# Reshaping a minibinder against a helix-turn-helix regulator

The starting design is a 92-residue minibinder whose two helices lie against a helix-turn-helix transcriptional regulator from Spirochaetales, possibly just one domain of that protein.

Target sequence: MSYQKDFIANLKYYRSQKGYSQAKLAEACNCQPGTIGCIECGRQFPSFELLFKISDVLEINPADLFLRNASNSLFETRKIMQDEFVAYVENFVKEKF

Starting design: SLEEFIRKLMSEIFALAEILEKARKLIKKIEKIIKKVKKKGKSKKNKKKIKELKELLKQVKDVAENLIEDIATTTELLEKAAKELEEEEKKQ

Here is the predicted structure of the unmutated complex.
Amino acid sequence: MSYQKDFIANLKYYRSQKGYSQAKLAEACNCQPGTIGCIECGRQFPSFELLFKISDVLEINPADLFLRNASNSLFETRKIMQDEFVAYVENFVKEKF
Amino acid sequence: SLEEFIRKLMSEIFALAEILEKARKLIKKIEKIIKKVKKKGKSKKNKKKIKELKELLKQVKDVAENLIEDIATTTELLEKAAKELEEEEKKQ
């Protein structure tokens, strides 16, 4: 499906936000030095075990790597904001209408 | 572990689905209110209320669409992870 483009963009973003080079992230995930580079150039997709290690090292929810838009909004933040917005509109409508 | 990853994805899908249901119920409620205001006539006050309600309706529908997309993406990933786990268990 189309989630691979968003995955690569998100991985680059969160890795950079934490100050990791590709090699440094590979070392932190205990994988071969070139592995992150291959993933980010689109030559391979990580095993799900490696994906979990990457998300743990970057301190993100694994789902953050697969958000459809490249806005790089955190999944948990988006979820909370959307829930709060729906509740706000419900109360607003209840009070005014 | 792959099993832990799958459980995390399932938990996130459930949480998103709860928010989506809230949004869908709110959409129906706003649509009913718009119909009630339309029955009251076409005064300037009622036209302003309808415009405000339609704007809110659009915003809640946009949130619902984003939730549907996030659920679809997470479900696709869950399906791939579940298939990989099933294949690993067959090799044992």

At one end of the interface, binder Leu2, Phe5, Leu77 and Ala81 gather around target Phe48. At the other, binder Leu26, Ile30, Leu53 and Leu56 meet the target's C-terminal stretch, from Val89 to Phe97. Salt bridges lie between these patches.

All structures here are modelled, and every effect on binding comes from calculation rather than experiment. Each step edits one binder residue in the template, the best design so far, and is compared with that template.

## Leu26 to Glu

Leu26, in the first helix, rests against target Val89 and Glu90. With glutamate in its place, predicted binding is unchanged. The new side chain keeps both contacts, although it brings a negative charge near Glu90. This position seems undemanding in the starting pose, and the template stays as it is.

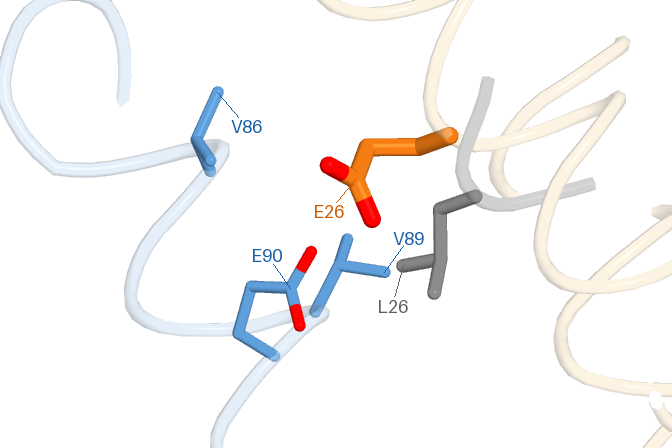
Leu26 to Glu beside target Val86, Val89 and Glu90, with the old side chain gray, the new one orange and target residues blue. Here and below, any dashes link polar atoms that lie close in one sampled model; only those that persist from model to model count as bonds in the text.

## Gln59 to Lys

Gln59, in the second helix, lies against target Phe85. Substituting lysine is predicted to be harmless but brings no gain, so it is not adopted. Lysine meets the same ring, probably because either side chain can offer it a stretch of methylene groups.

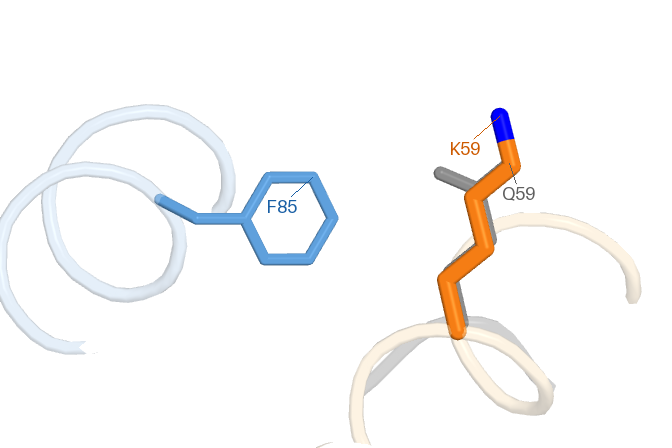
Gln59 to Lys beside target Phe85.

## Leu26 to Ile

This edit moves the branch point of Leu26, which contacts target Val89 and Glu90, closer to the backbone. Predicted binding is unchanged, and leucine stays. Isoleucine gives up both contacts and only grazes target Val86, suggesting that they contribute little in this pose.

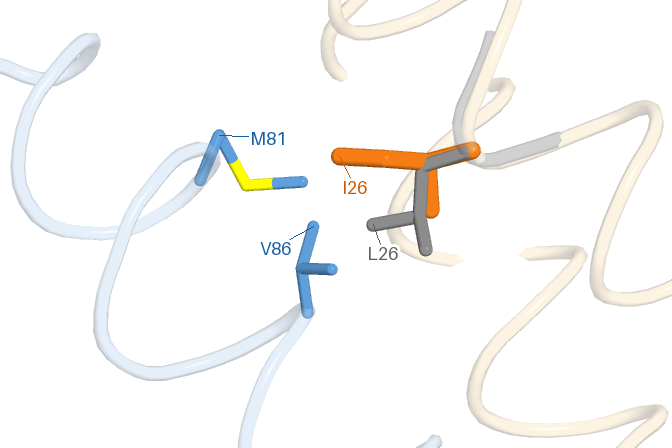
Leu26 to Ile near target Met81 and Val86, with the old binder laid onto the new pose.

## Ala81 to Ile

Ala81 touches target Phe48 with its methyl group. The larger isoleucine is predicted to be neutral and is not kept. It also meets Phe48, but binder Leu77 loses that ring, so the added bulk may simply trade one contact for another.

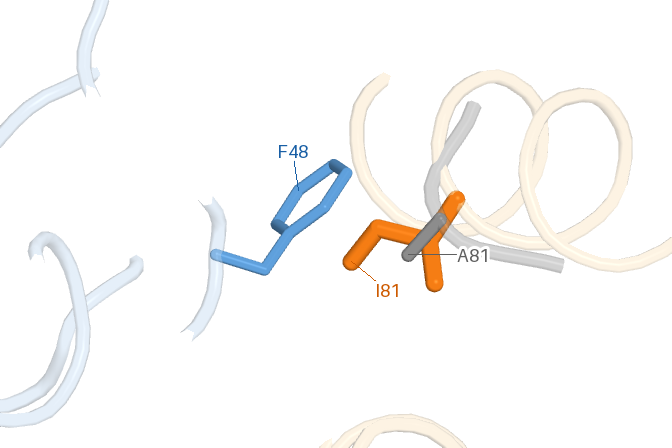
Ala81 to Ile beside target Phe48.

## Glu76 to Leu

Binder Glu76 lies against Met1 at the target's N-terminus. Changing it to leucine leaves predicted binding unchanged, and the template stands. Leucine finds no lasting partner, which suggests that the contact with Met1 is dispensable.

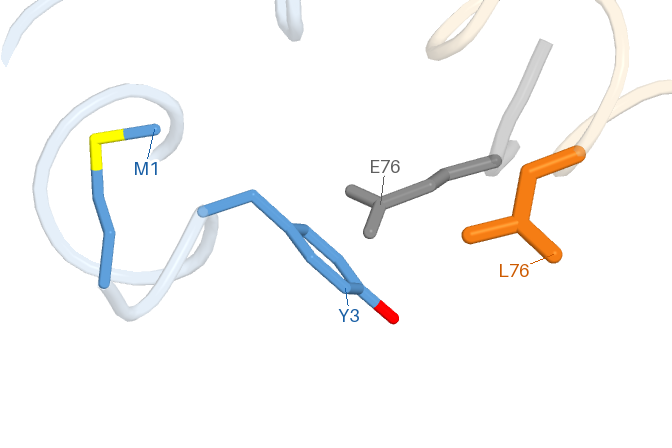
Glu76 to Leu near target Met1 and Tyr3.

## Leu9 to Phe

Leu9, in the first helix, has no consistent contact with the target. With phenylalanine here, predicted binding is improved, and the variant becomes the template. The ring reaches target Pro62 and Ala63, probably covering nonpolar surface that leucine is too short to use.

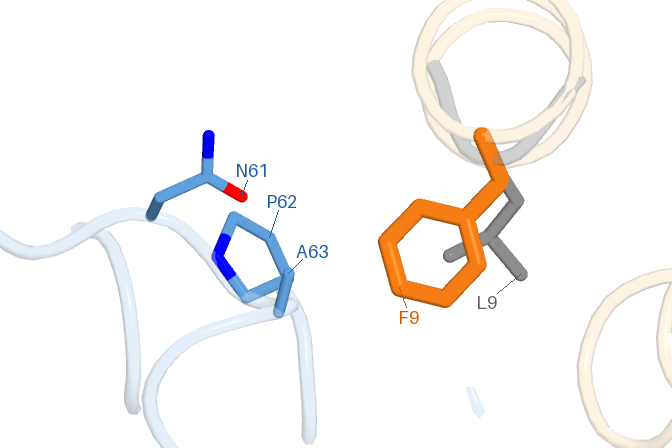
Leu9 to Phe beside target Asn61, Pro62 and Ala63.

## Lys8 to Ser

In this template, Lys8 only brushes target Asn61. Shortening it to serine is predicted to weaken binding, so lysine stays. Serine contacts target Pro62, and its backbone hydrogen-bonds to Asn61. These added contacts do not explain the loss.

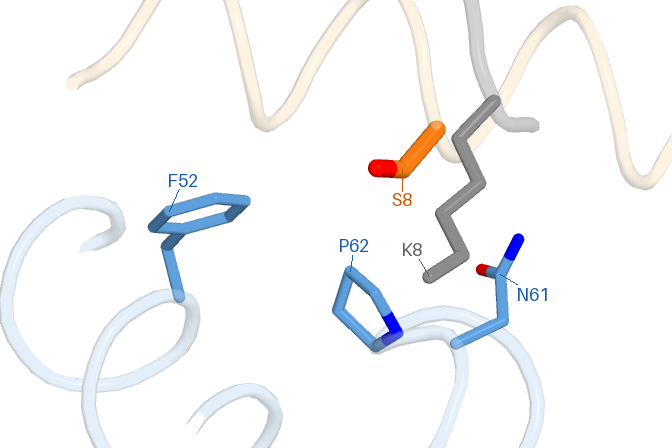
Lys8 to Ser near target Phe52, Asn61 and Pro62.

## Lys22 to Asp

Lys22 forms a salt bridge with target Asp83, and aspartate reverses its charge. The result is a predicted gain, and the edit is carried forward.

Asp22 itself only skims target Met81, but the pose shifts. Binder Glu4 and Lys8 gain contact with target Phe52, and the Lys8 backbone hydrogen-bonds to Asn61. Binder Glu12 leaves target Phe75, its salt bridge with Lys79 and the like charge of target Glu76. The benefit probably comes from this reseating, perhaps allowed by releasing the tie to Asp83.

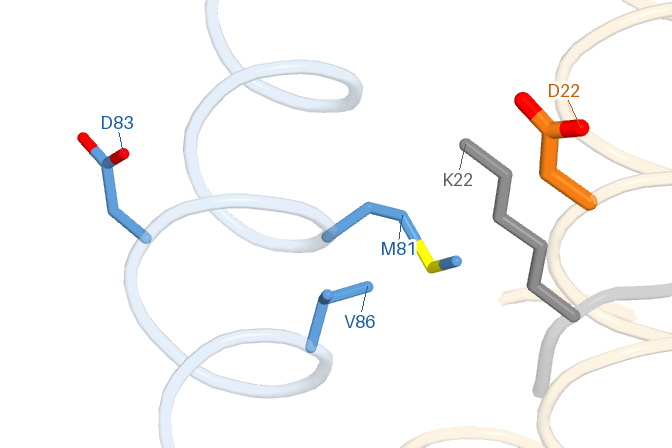
Lys22 to Asp near target Met81, Asp83 and Val86.

## Val63 to Phe

Val63 sits against target Phe85. Enlarging it to phenylalanine is predicted to destabilize the complex severely, and valine is retained. The ring meets target Met81 instead, while binder Glu12, Ile19 and Lys29 each lose a contact. Such scattered losses suggest that the bulk disturbs how the helices lie together.

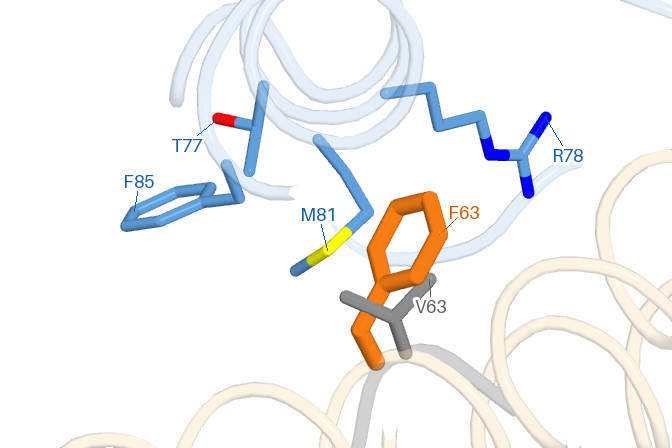
Val63 to Phe among target Thr77, Arg78, Met81 and Phe85.

## Leu53 to Val

Leu53 presses on target Phe92, and valine is one carbon shorter. Predicted binding is sharply reduced, so the edit is discarded. The model cannot place this variant reliably, leaving its contacts unknown. Valine may fall short of Phe92, and it is also less suited to a helix.

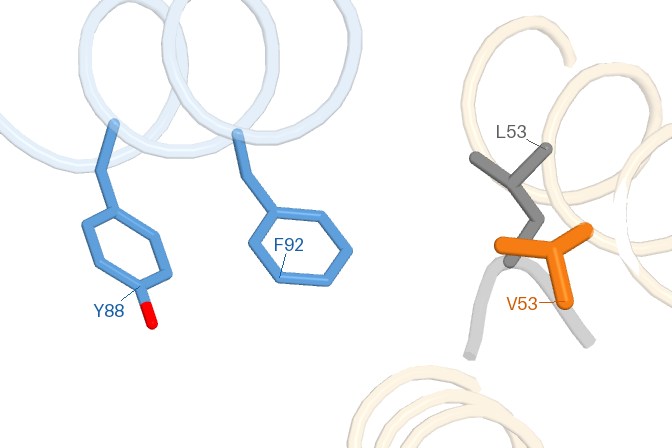
Leu53 to Val near target Tyr88 and Phe92.

## Lys80 to Val

Lys80 both hydrogen-bonds to target Tyr3 and leans on Phe48. Valine here gives a predicted loss and is not kept. It preserves the Phe48 contact but has no side-chain donor for Tyr3. The missing hydrogen bond is a plausible cause, though binder Ile19 also loses target Thr77.

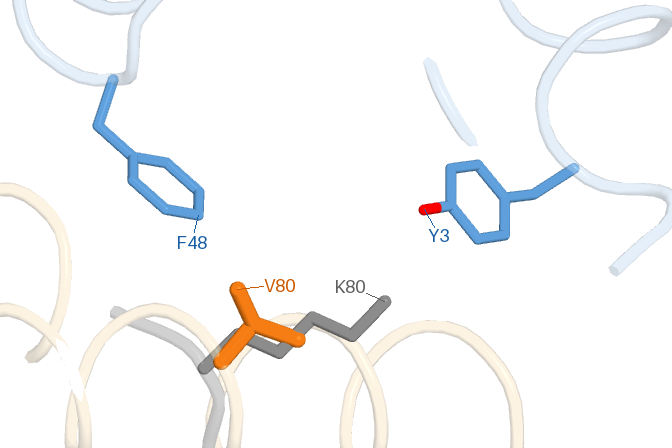
Lys80 to Val beside target Tyr3 and Phe48.

## Phe5 to Leu

Phe5 sits among target Phe48, Leu51, Phe52 and Pro62. Replacing it with leucine is predicted to strengthen binding, and this variant becomes the template. Leucine keeps all of these partners except Leu51, while binder Phe9 loses target Phe66 and Ile19 loses Thr77. The contacts alone do not account for the gain, though a smaller side chain may fit more easily beside the Phe9 ring.

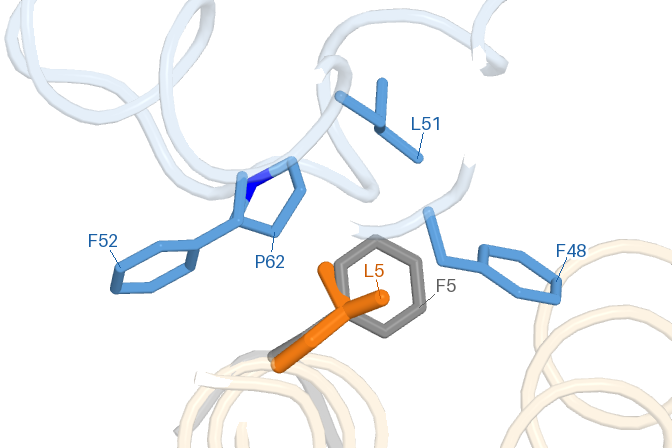
Phe5 to Leu among target Phe48, Leu51, Phe52 and Pro62.

## Leu56 to Phe

Leu56 now lies against target Phe85 and Tyr88. Phenylalanine here brings a large predicted loss, and the template is kept. The ring leaves Phe85 and contacts Tyr88, Val89 and Phe92. The pose shifts, breaking the salt bridge from binder Glu18 to target Arg78 and parting binder Ile19 from target Leu74. The site appears to need a side chain closely matched to it.

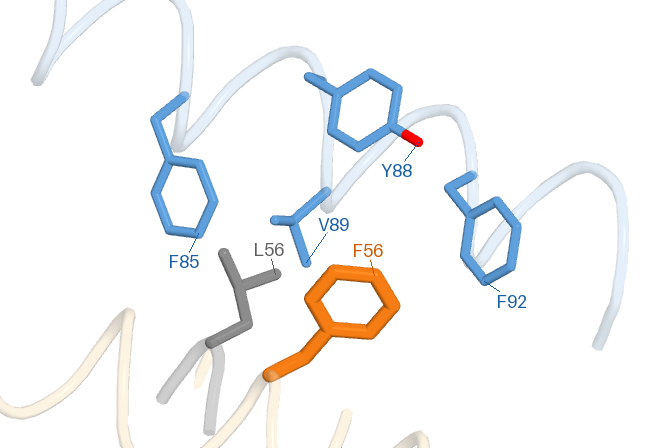
Leu56 to Phe among target Phe85, Tyr88, Val89 and Phe92.

## Lys49 to Leu

Lys49 runs along target Phe92 and Phe97 and hydrogen-bonds to the backbone of Phe97, the last residue shown. Leucine is predicted to be harmful, so lysine remains. Both ring contacts survive, but the hydrogen bond does not, suggesting that the amino group matters at this chain end.

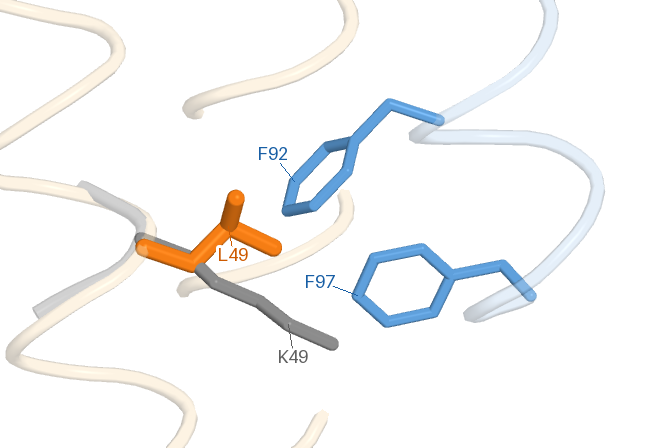
Lys49 to Leu beside target Phe92 and Phe97.

## Leu26 to Phe

In the current pose, Leu26 nestles against target Phe85, Val86 and Val89. With phenylalanine, predicted binding is greatly reduced, and leucine is retained. The ring keeps both valines but exchanges Phe85 for Glu90, and binder Glu18 and Ile19 again lose target Arg78 and Leu74. This position tolerated glutamate and isoleucine in the starting pose, so the cost may reflect the ring's size, the changed surroundings or both.

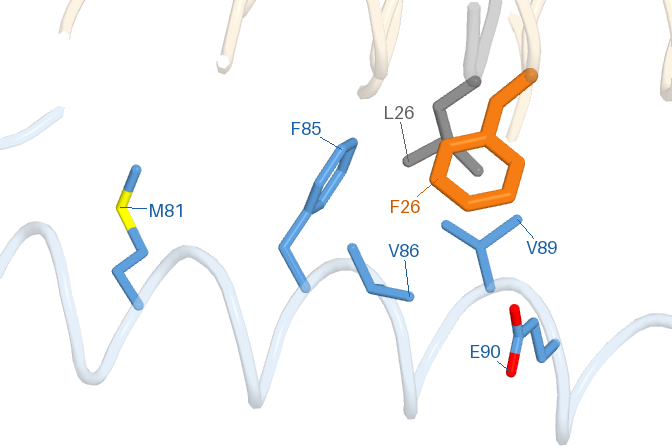
Leu26 to Phe among target Met81, Phe85, Val86, Val89 and Glu90.

## Leu16 to Phe

Leu16 contacts target Leu74 near the middle of the interface. Phenylalanine is predicted to weaken binding and is not adopted. It keeps Leu74 and also reaches target Leu67, so the contacts offer no clear reason for the loss.

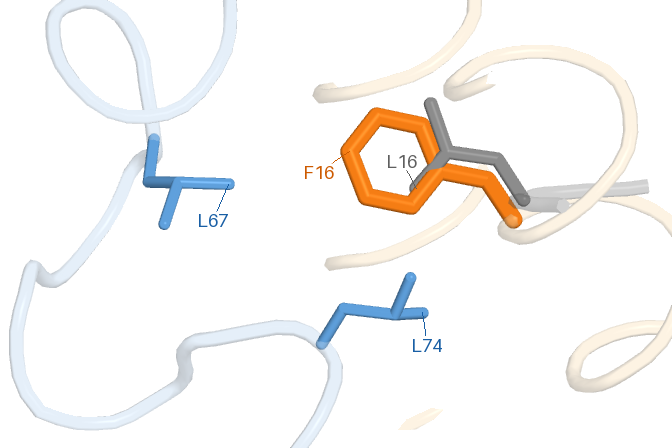
Leu16 to Phe beside target Leu67 and Leu74.

## Leu56 to Glu

This edit puts a carboxylate where Leu56 meets target Phe85 and Tyr88. It is predicted to destabilize the complex greatly, and leucine stays. No dependable pose emerges, but burying a charge against aromatic rings is likely to be costly. Together with the phenylalanine result, this suggests that both size and nonpolar character matter here.

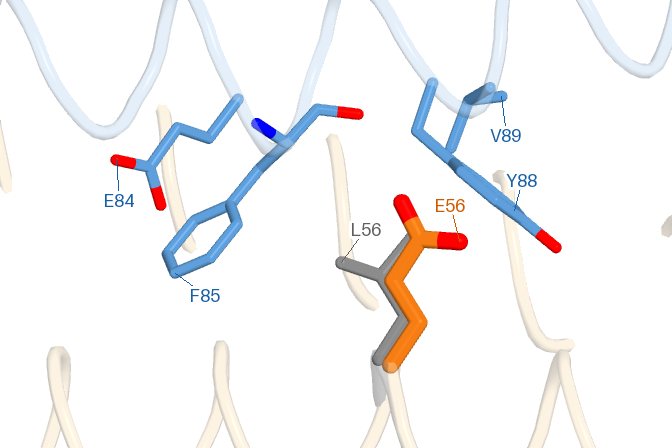
Leu56 to Glu near target Glu84, Phe85, Tyr88 and Val89, with the variant laid onto the earlier design's pose.

## The final design

The best design combines Leu9 to Phe, Lys22 to Asp and Phe5 to Leu. Its predicted binding is greatly improved over the start, and its interface is modelled with confidence.

Final design: SLEELIRKFMSEIFALAEILEDARKLIKKIEKIIKKVKKKGKSKKNKKKIKELKELLKQVKDVAENLIEDIATTTELLEKAAKELEEEEKKQ

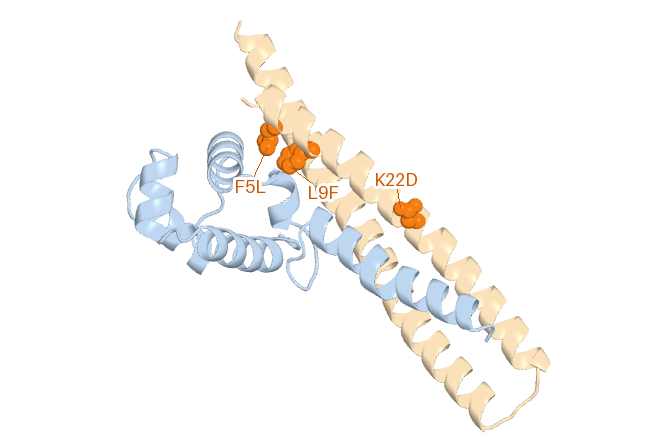
The final complex, with the target pale blue, the binder pale orange and side chains that differ from the start as orange spheres.

## What this target wants from a binder

The predictions favor well-fitted nonpolar side chains on two patches. Around target Phe48, Phe52, Pro62 and Ala63, they favor leucine at binder position 5 and phenylalanine at 9. Along target Phe85, Tyr88, Val89 and Phe92, they favor leucines at binder positions 26, 53 and 56 and valine at 63.

Lysines at binder positions 49 and 80 are preferred to purely nonpolar residues, probably because they combine ring contact with a hydrogen bond. Lysine also fares better than serine at 8. At 22, aspartate is favored over lysine, apparently through a pose in which binder Glu18 pairs with target Arg78 and binder Leu16 and Ile19 cover target Leu74.

The predictions argue against phenylalanine at binder positions 16, 26, 56 and 63, valine at 53 and an acid at 56. Added bulk is favored only at position 9, where the original side chain does not steadily touch the target.